# Reading the interface between a minibinder and uL15

The surface this binder covers is a stretch of largely nonpolar strands, bordered by loops and a helix bearing charged side chains. It belongs to uL15, a protein of the eukaryotic large ribosomal subunit. Every structure and outcome here is computed, not measured in an experiment.

The target reads: MRVFHLNKNHYYCPTVNVDRLWSLVPEKIKEQATPTKAPVIDCVKAGYFKVLGKGLLPKQPLIVKAKYFSREAENKIKAAGGACILVAYAAIC

The starting binder, 63 residues with two helices, reads: HYRRHMTKREAIRIANNYVRTVRKRAKDLVKKAGGGDKKAIKEARDGIRHARDIAREIIREYQ

Predicted complex (target, then binder):
Amino acid sequence: MRVFHLNKNHYYCPTVNVDRLWSLVPEKIKEQATPTKAPVIDCVKAGYFKVLGKGLLPKQPLIVKAKYFSREAENKIKAAGGACILVAYAAIC
Amino acid sequence: HYRRHMTKREAIRIANNYVRTVRKRAKDLVKKAGGGDKKAIKEARDGIRHARDIAREIIREYQ
């Protein structure tokens, strides 16, 4: 018997869509990005807990750290050649 | 929906898969440049080295 206990978070939980991820990357680090060198962006450090899949993600690899990735976001990040890294933490979201 | 944390085994799997992906992209980069382009070869080698450093960092984070 599969029973999901899904808690809908009604608390403040900052989100960012994949079309905004590159805006979080410092300009100096963006200049170093190549098809074989993916920048790393820690979304939690930037103030965002969840990464959602709305919008277009450029075809440049990006390694993203966050507390949560939607299926769409994960698919788009991996398709661009990057990776999704879940950060361990005490739950806020 | 995702789990809220990664296991060390999952971190190793993700890190190794990323290095594999970069190696493939590095090979394609050199091939597209004609095989004799010294800039492309250097960029490919630097990218693989960078990917290995990132992979090591990912795995270390989940000790």
């Amino acid at each position: 018997m599969r029973v999901f206990h899904l808690n809908k978070n009604h608390y403040y939980c900052p989100t960012v869509n994949v079309d905004r991820l590159w805006s979080l990357v410092p300009e100096k680090i963006k200049e170093q990005a190549t098809p074989t060198k993916a920048p790393v962006i820690d979304c939690v450090k930037a103030g965002y807990f969840k990464v959602l899949g709305k919008g277009l993600l450029p075809k440049q690899p990006l390694i993203v750290k966050a507390k949560y990735f939607s299926r769409e976001a994960e698919n788009k990040i991996k398709a661009a050649g990057g990776a999704c890294i879940l950060v361990a933490y005490a739950a806020i979201c | 929906h995702y789990r809220r944390h990664m296991t060390k085994r999952e971190a190793i799997r993700i890190a190794n898969n990323y290095v594999r992906t970069v190696r493939k992209r590095a090979k394609d980069l050199v091939k597209k440049a004609g095989g004799g382009d010294k800039k492309a070869i250097k960029e490919a080698r630097d990218g693989i080295r960078h990917a290995r450093d990132i992979a090591r960092e990912i795995i270390r984070e989940y000790q």

At the outset, binder Tyr18 and Ile54 rest against target Ile63, while binder Met6, Ile58 and Tyr62 gather around target Ile85. Each mutant edits the running best binder and is compared with it.

## The strands and their borders

How does a mutant with glutamate in place of Asp28 and leucine in place of Glu61 fare? It is predicted to fare worse, so the starting design stays. Binder Asp28 has no lasting contact, but Glu61 forms a salt bridge with target Lys65, which leucine cannot do. That loss may matter, though the mutant cannot be placed reliably on the target and neither edit is tested alone.

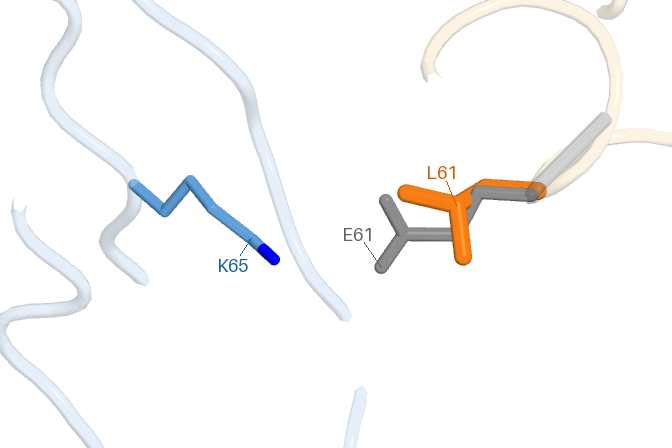
Leucine in place of Glu61 beside target Lys65, with the old side chain gray, the new one orange and the target blue. These views use one predicted model apiece and draw its polar contacts as dashes; a bond that most other predictions lack is treated as absent in the text.

Would you expect glutamate in place of Ile14, with phenylalanine in place of Tyr62, to destabilise the complex? No, it is predicted to be stabilised, and both edits carry forward. Binder Ile14 only grazes the target, whereas Glu14 forms a salt bridge with target Lys78, despite the like charge of target Glu74 nearby. Binder Tyr62 lies against target Ile85 and hydrogen-bonds to the backbone of target Leu86; phenylalanine, lacking the hydroxyl, simply leans on that leucine.

The whole binder also shifts. Its Tyr18 leaves target Ala38 for Gly82 and Ala83, and its Arg25 moves a hydrogen bond from the backbone of target Ala80 to that of Gly81. The gain could come from any of these changes.

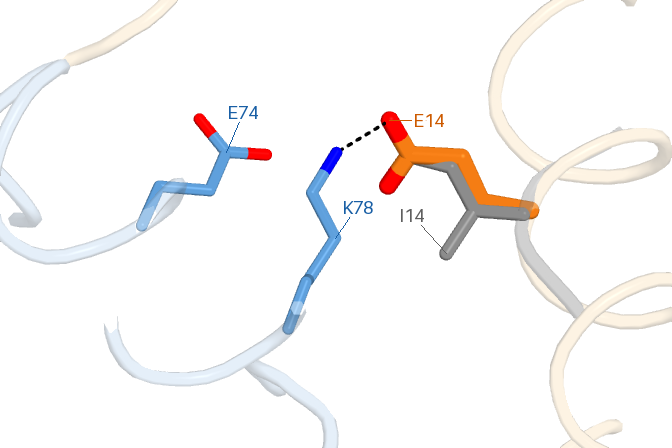
Glutamate in place of Ile14 with target Glu74 and Lys78, the old binder laid onto the new pose.

Good or bad for binding: methionine in place of Arg3 and tyrosine in place of Arg25? Bad, the prediction says. Binder Met3 settles against target Lys50 and Tyr68, where arginine only brushed the surface. Binder Tyr25 touches target Pro35, Pro61 and Gly81 but lacks arginine's hydrogen bond to the backbone. Elsewhere, binder Thr21 gains target Gly81, while binder Glu43 and His50 lose target Thr36 and Lys37, respectively. The added packing apparently fails to repay those losses.

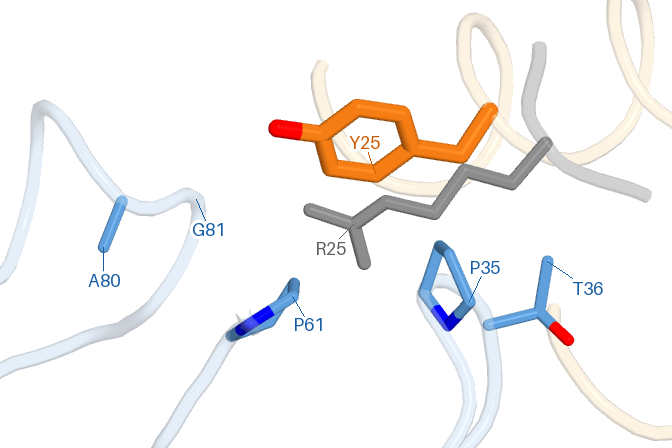
Tyrosine in place of Arg25 with target Pro35, Thr36, Pro61, Ala80 and Gly81.

Does aspartate in place of Glu57, with arginine in place of Ile58, raise, lower or preserve binding? It lowers predicted binding sharply, leaving no trustworthy arrangement of the complex. In the running best, binder Glu57 pairs with target Lys65 and touches target Ile85, while binder Ile58 skims the target strand from Ala83 to Ile85. Aspartate has less reach, and arginine would bring a bulky charge to a nonpolar patch; either could hurt.

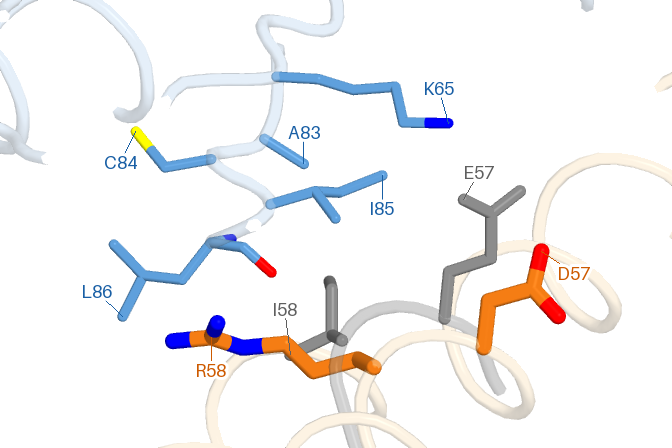
Arginine in place of Ile58 and aspartate in place of Glu57, laid onto the earlier pose with target Lys65 and Ala83 to Leu86.

How does aspartate in place of Glu57 fare when paired with lysine in place of Arg4? About as well as the running best, by prediction, and neither edit is kept. Binder Asp57 loses the salt bridge but still meets target Ile85, and binder position 4 trades a faint contact with target Leu86 for one with Cys93. The bridge seems dispensable, which points to binder Arg58 as the likelier problem in the previous mutant.

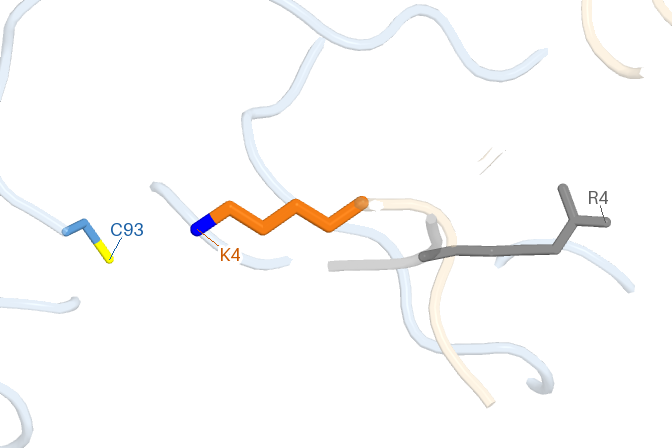
Lysine in place of Arg4 with target Cys93, the old binder laid onto the new pose.

Would alanine in place of Arg3 and arginine in place of Tyr18 destabilise the complex? Yes, severely in the prediction, which finds no dependable fit. Binder Arg3 has only glancing contact with target Tyr68 and Phe69, but binder Tyr18 covers target Ile63, Gly82 and Ala83. A flat ring suits that uncharged patch better than a flexible cation does, so its loss is the more probable cause.

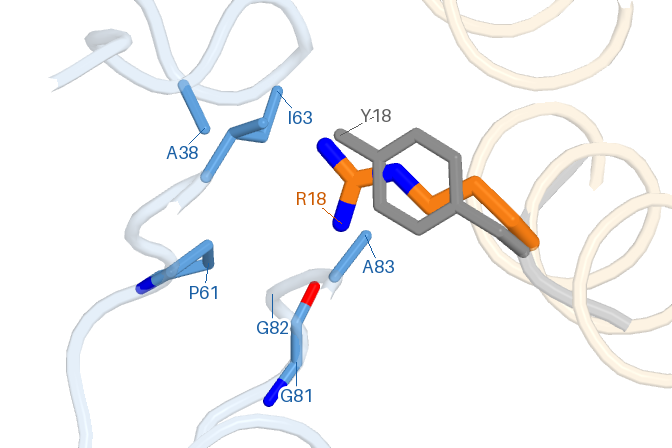
Arginine in place of Tyr18, laid onto the earlier pose near target Ile63, Gly82 and Ala83.

## The binder's first helix and its two tails

Is aspartate in place of Glu10, with lysine in place of Arg20, good or bad for binding? Good, as computed, and this becomes the running best. Both edits keep their charge, and neither position holds a steady contact with the target before or after. The contacts do not explain the gain.

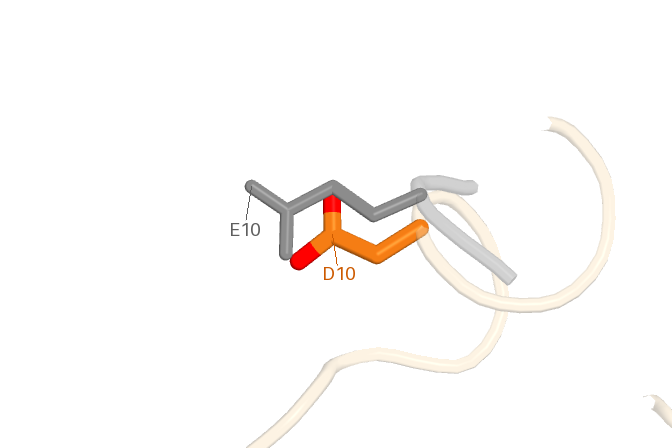
Aspartate in place of Glu10, with no target residue near enough to draw.

Do phenylalanine in place of Arg3 and leucine in place of Glu61 raise, lower or preserve binding? They raise predicted binding, and both are kept. Binder position 3 swaps a light touch on target Tyr68 for one on Phe69. By now binder Glu61 has no salt bridge and lies against target Leu86 and Val87; leucine keeps those neighbours and adds target Ala88.

A nonpolar side chain plausibly suits that stretch. The same leucine appears in the first mutant, which fares worse, but there it replaces a salt bridge and has a different companion edit. Context seems to matter.

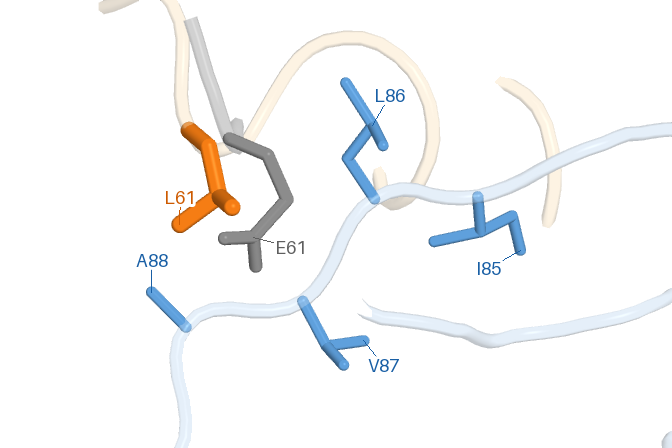
Leucine in place of Glu61 with target Ile85, Leu86, Val87 and Ala88.

## The target's Thr34 to Lys37 loop and Arg71 helix

How does the binder fare with phenylalanine in place of Leu29 and serine in place of His50? Far worse in the prediction, with no convincing placement. Binder Leu29 just reaches target Thr36, and binder His50 lies along target Lys37. Phenylalanine may crowd the loop, or serine may be too short to support the lysine.

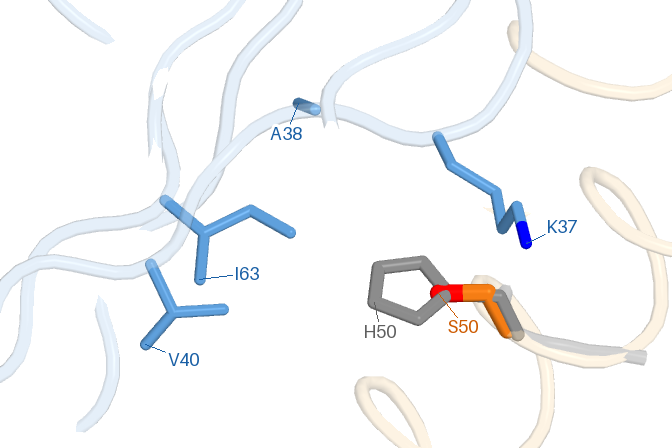
Serine in place of His50, laid onto the earlier pose with target Lys37, Ala38, Val40 and Ile63.

Should we expect tryptophan in place of Phe3 and leucine in place of Gly47 to destabilise the complex? Yes, the modelled complex is greatly weakened and its geometry uncertain. Binder Phe3 brushes target Phe69, and binder Gly47 brushes target Thr36 and Lys37. Having no side chain, glycine may leave the loop room that leucine would fill, although the larger ring could also interfere.

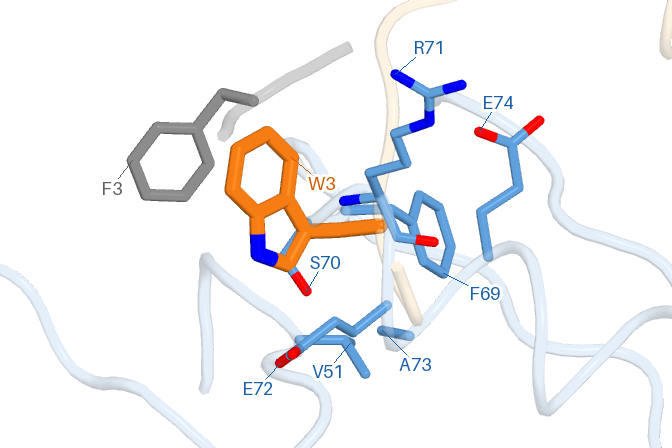
Tryptophan in place of Phe3, laid onto the earlier pose with target Val51 and Phe69 to Glu74.

Good or bad: phenylalanine in place of Val22 and proline in place of Asp46? Very bad for predicted binding, and no reliable pose emerges. Binder Val22 sits against target Thr36, where a ring may not fit. Binder Asp46 hardly meets target Lys37, but it lies within the second helix, which proline could distort because it cannot donate a backbone hydrogen bond.

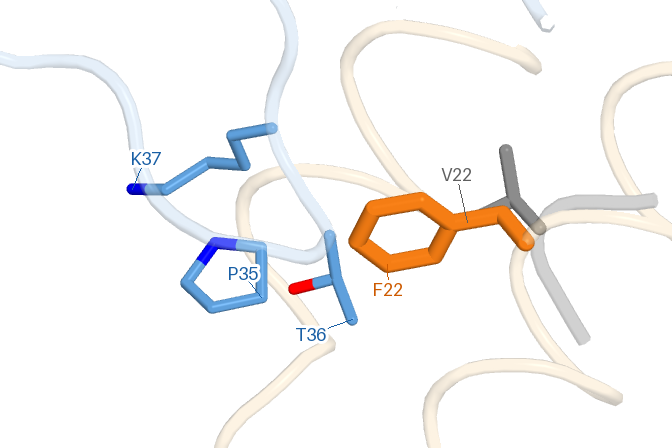
Phenylalanine in place of Val22, laid onto the earlier pose with target Pro35, Thr36 and Lys37.

Does threonine in place of both Arg4 and Glu43 raise, lower or preserve binding? It lowers computed binding greatly, leaving the binder's position unresolved. In the running best, binder Arg4 forms a salt bridge with target Glu74. Binder Glu43 nestles against target Thr34, hydrogen-bonds to it, and has a backbone hydrogen bond with target Thr36. Short, uncharged threonine could be a poor substitute at either site.

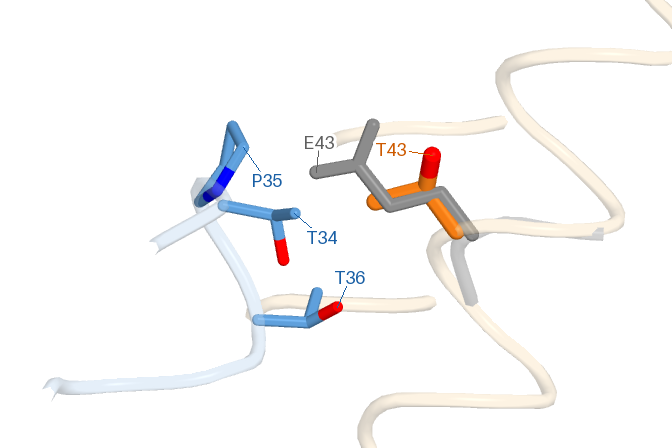
Threonine in place of Glu43, laid onto the earlier pose with target Thr34, Pro35 and Thr36.

How does a mutant with alanine in place of Val22 and lysine in place of Glu43 compare? It is predicted to fare far worse, with no clear way to sit on the target. Alanine offers target Thr36 less surface than valine does, and lysine's side chain cannot accept a hydrogen bond from target Thr34 as glutamate's can. Both edits may loosen the same loop.

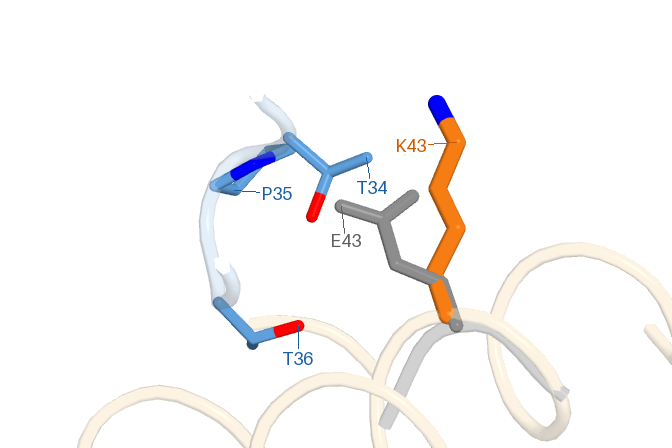
Lysine in place of Glu43, laid onto the earlier pose with target Thr34, Pro35 and Thr36.

Would leucine in place of Arg25, together with lysine in place of Glu43, destabilise the complex? Yes, the predicted loss is large, and the new contacts cannot be read with confidence. Binder Arg25 rests on target Pro61, which the shorter leucine might miss. Suspicion falls on binder Lys43, common to this mutant and the one before, though it is never tested alone.

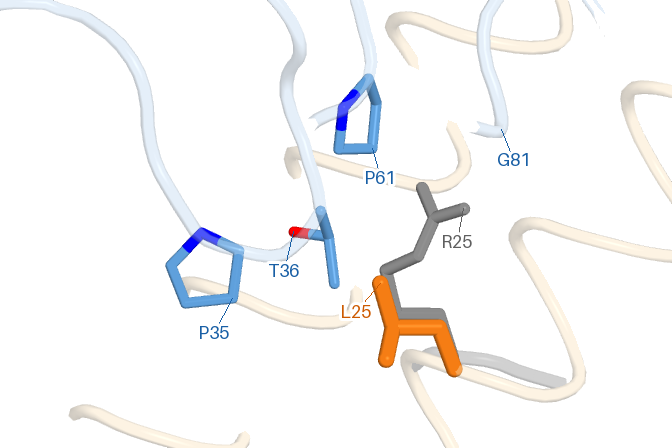
Leucine in place of Arg25, laid onto the earlier pose with target Pro35, Thr36, Pro61 and Gly81.

Are asparagine in place of Tyr2 and asparagine in place of Gly47 good or bad for binding? Very bad, as modelled, with no credible docking. The first edit removes a ring that lies against target Arg71. The second again puts a side chain near target Thr36 and Lys37, consistent with space being tight there.

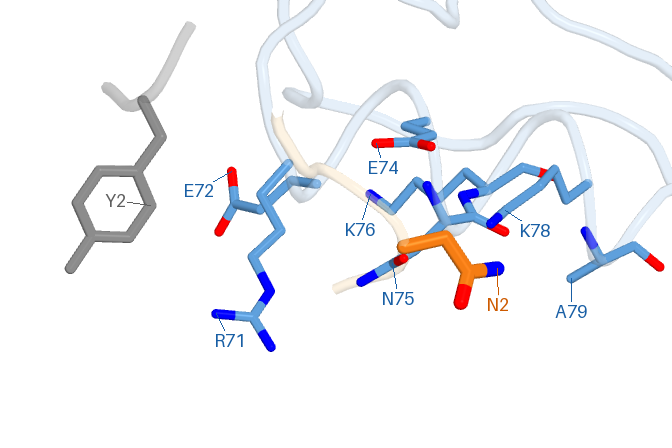
Asparagine in place of Tyr2, laid onto the earlier pose near target Arg71, Glu74, Asn75 and Lys78.

Do glycine in place of Tyr2 and aspartate in place of Glu43 raise, lower or preserve binding? They roughly preserve predicted binding, and the running best stands. Binder Gly2 gives up target Arg71 and only skims target Tyr68 and Phe69. Binder Asp43 loses target Thr34 but keeps the backbone hydrogen bond with target Thr36.

The tyrosine thus seems expendable, implicating binder Asn47 in the previous mutant. The bond to target Thr34 seems expendable too, so what threonine and lysine lack at binder position 43 may instead be the negative charge.

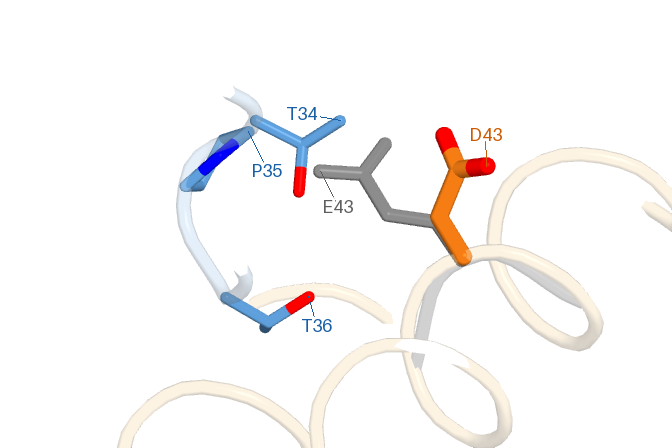
Aspartate in place of Glu43 with target Thr34, Pro35 and Thr36.

## The whole interface

The best design overall carries Phe3, Asp10, Glu14, Lys20, Leu61 and Phe62. It is predicted to bind far better than the start, with a confidently modelled interface.

Its sequence is: HYFRHMTKRDAIREANNYVKTVRKRAKDLVKKAGGGDKKAIKEARDGIRHARDIAREIIRLFQ

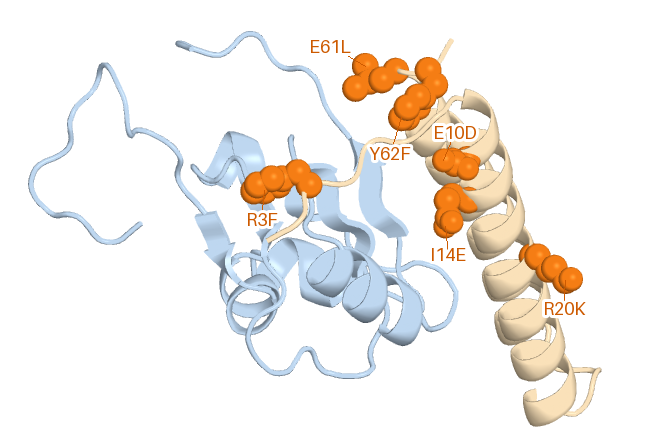
The final complex, with the target pale blue, the binder pale orange and side chains that differ from the start as orange spheres.

So what does this target want? Because the edits come in pairs, each preference is an inference. Over the strands, the predictions favor nonpolar and aromatic side chains: binder Tyr18 and Ile54 on target Ile63, an uncharged binder residue at 58, and binder Leu61 and Phe62 around target Leu86. At the target helix they favor complementary charges, with binder Glu14 facing target Lys78 and binder Arg4 facing target Glu74.

Along the target's loops, they favor keeping the binder's mid-sized Val22, long Arg25, tiny Gly47 and ring-bearing His50, with an acidic residue at 43. They disfavor arginine at binder positions 18 and 58, lysine or threonine at 43, proline within the second helix, and added bulk beside target Thr36 and Lys37.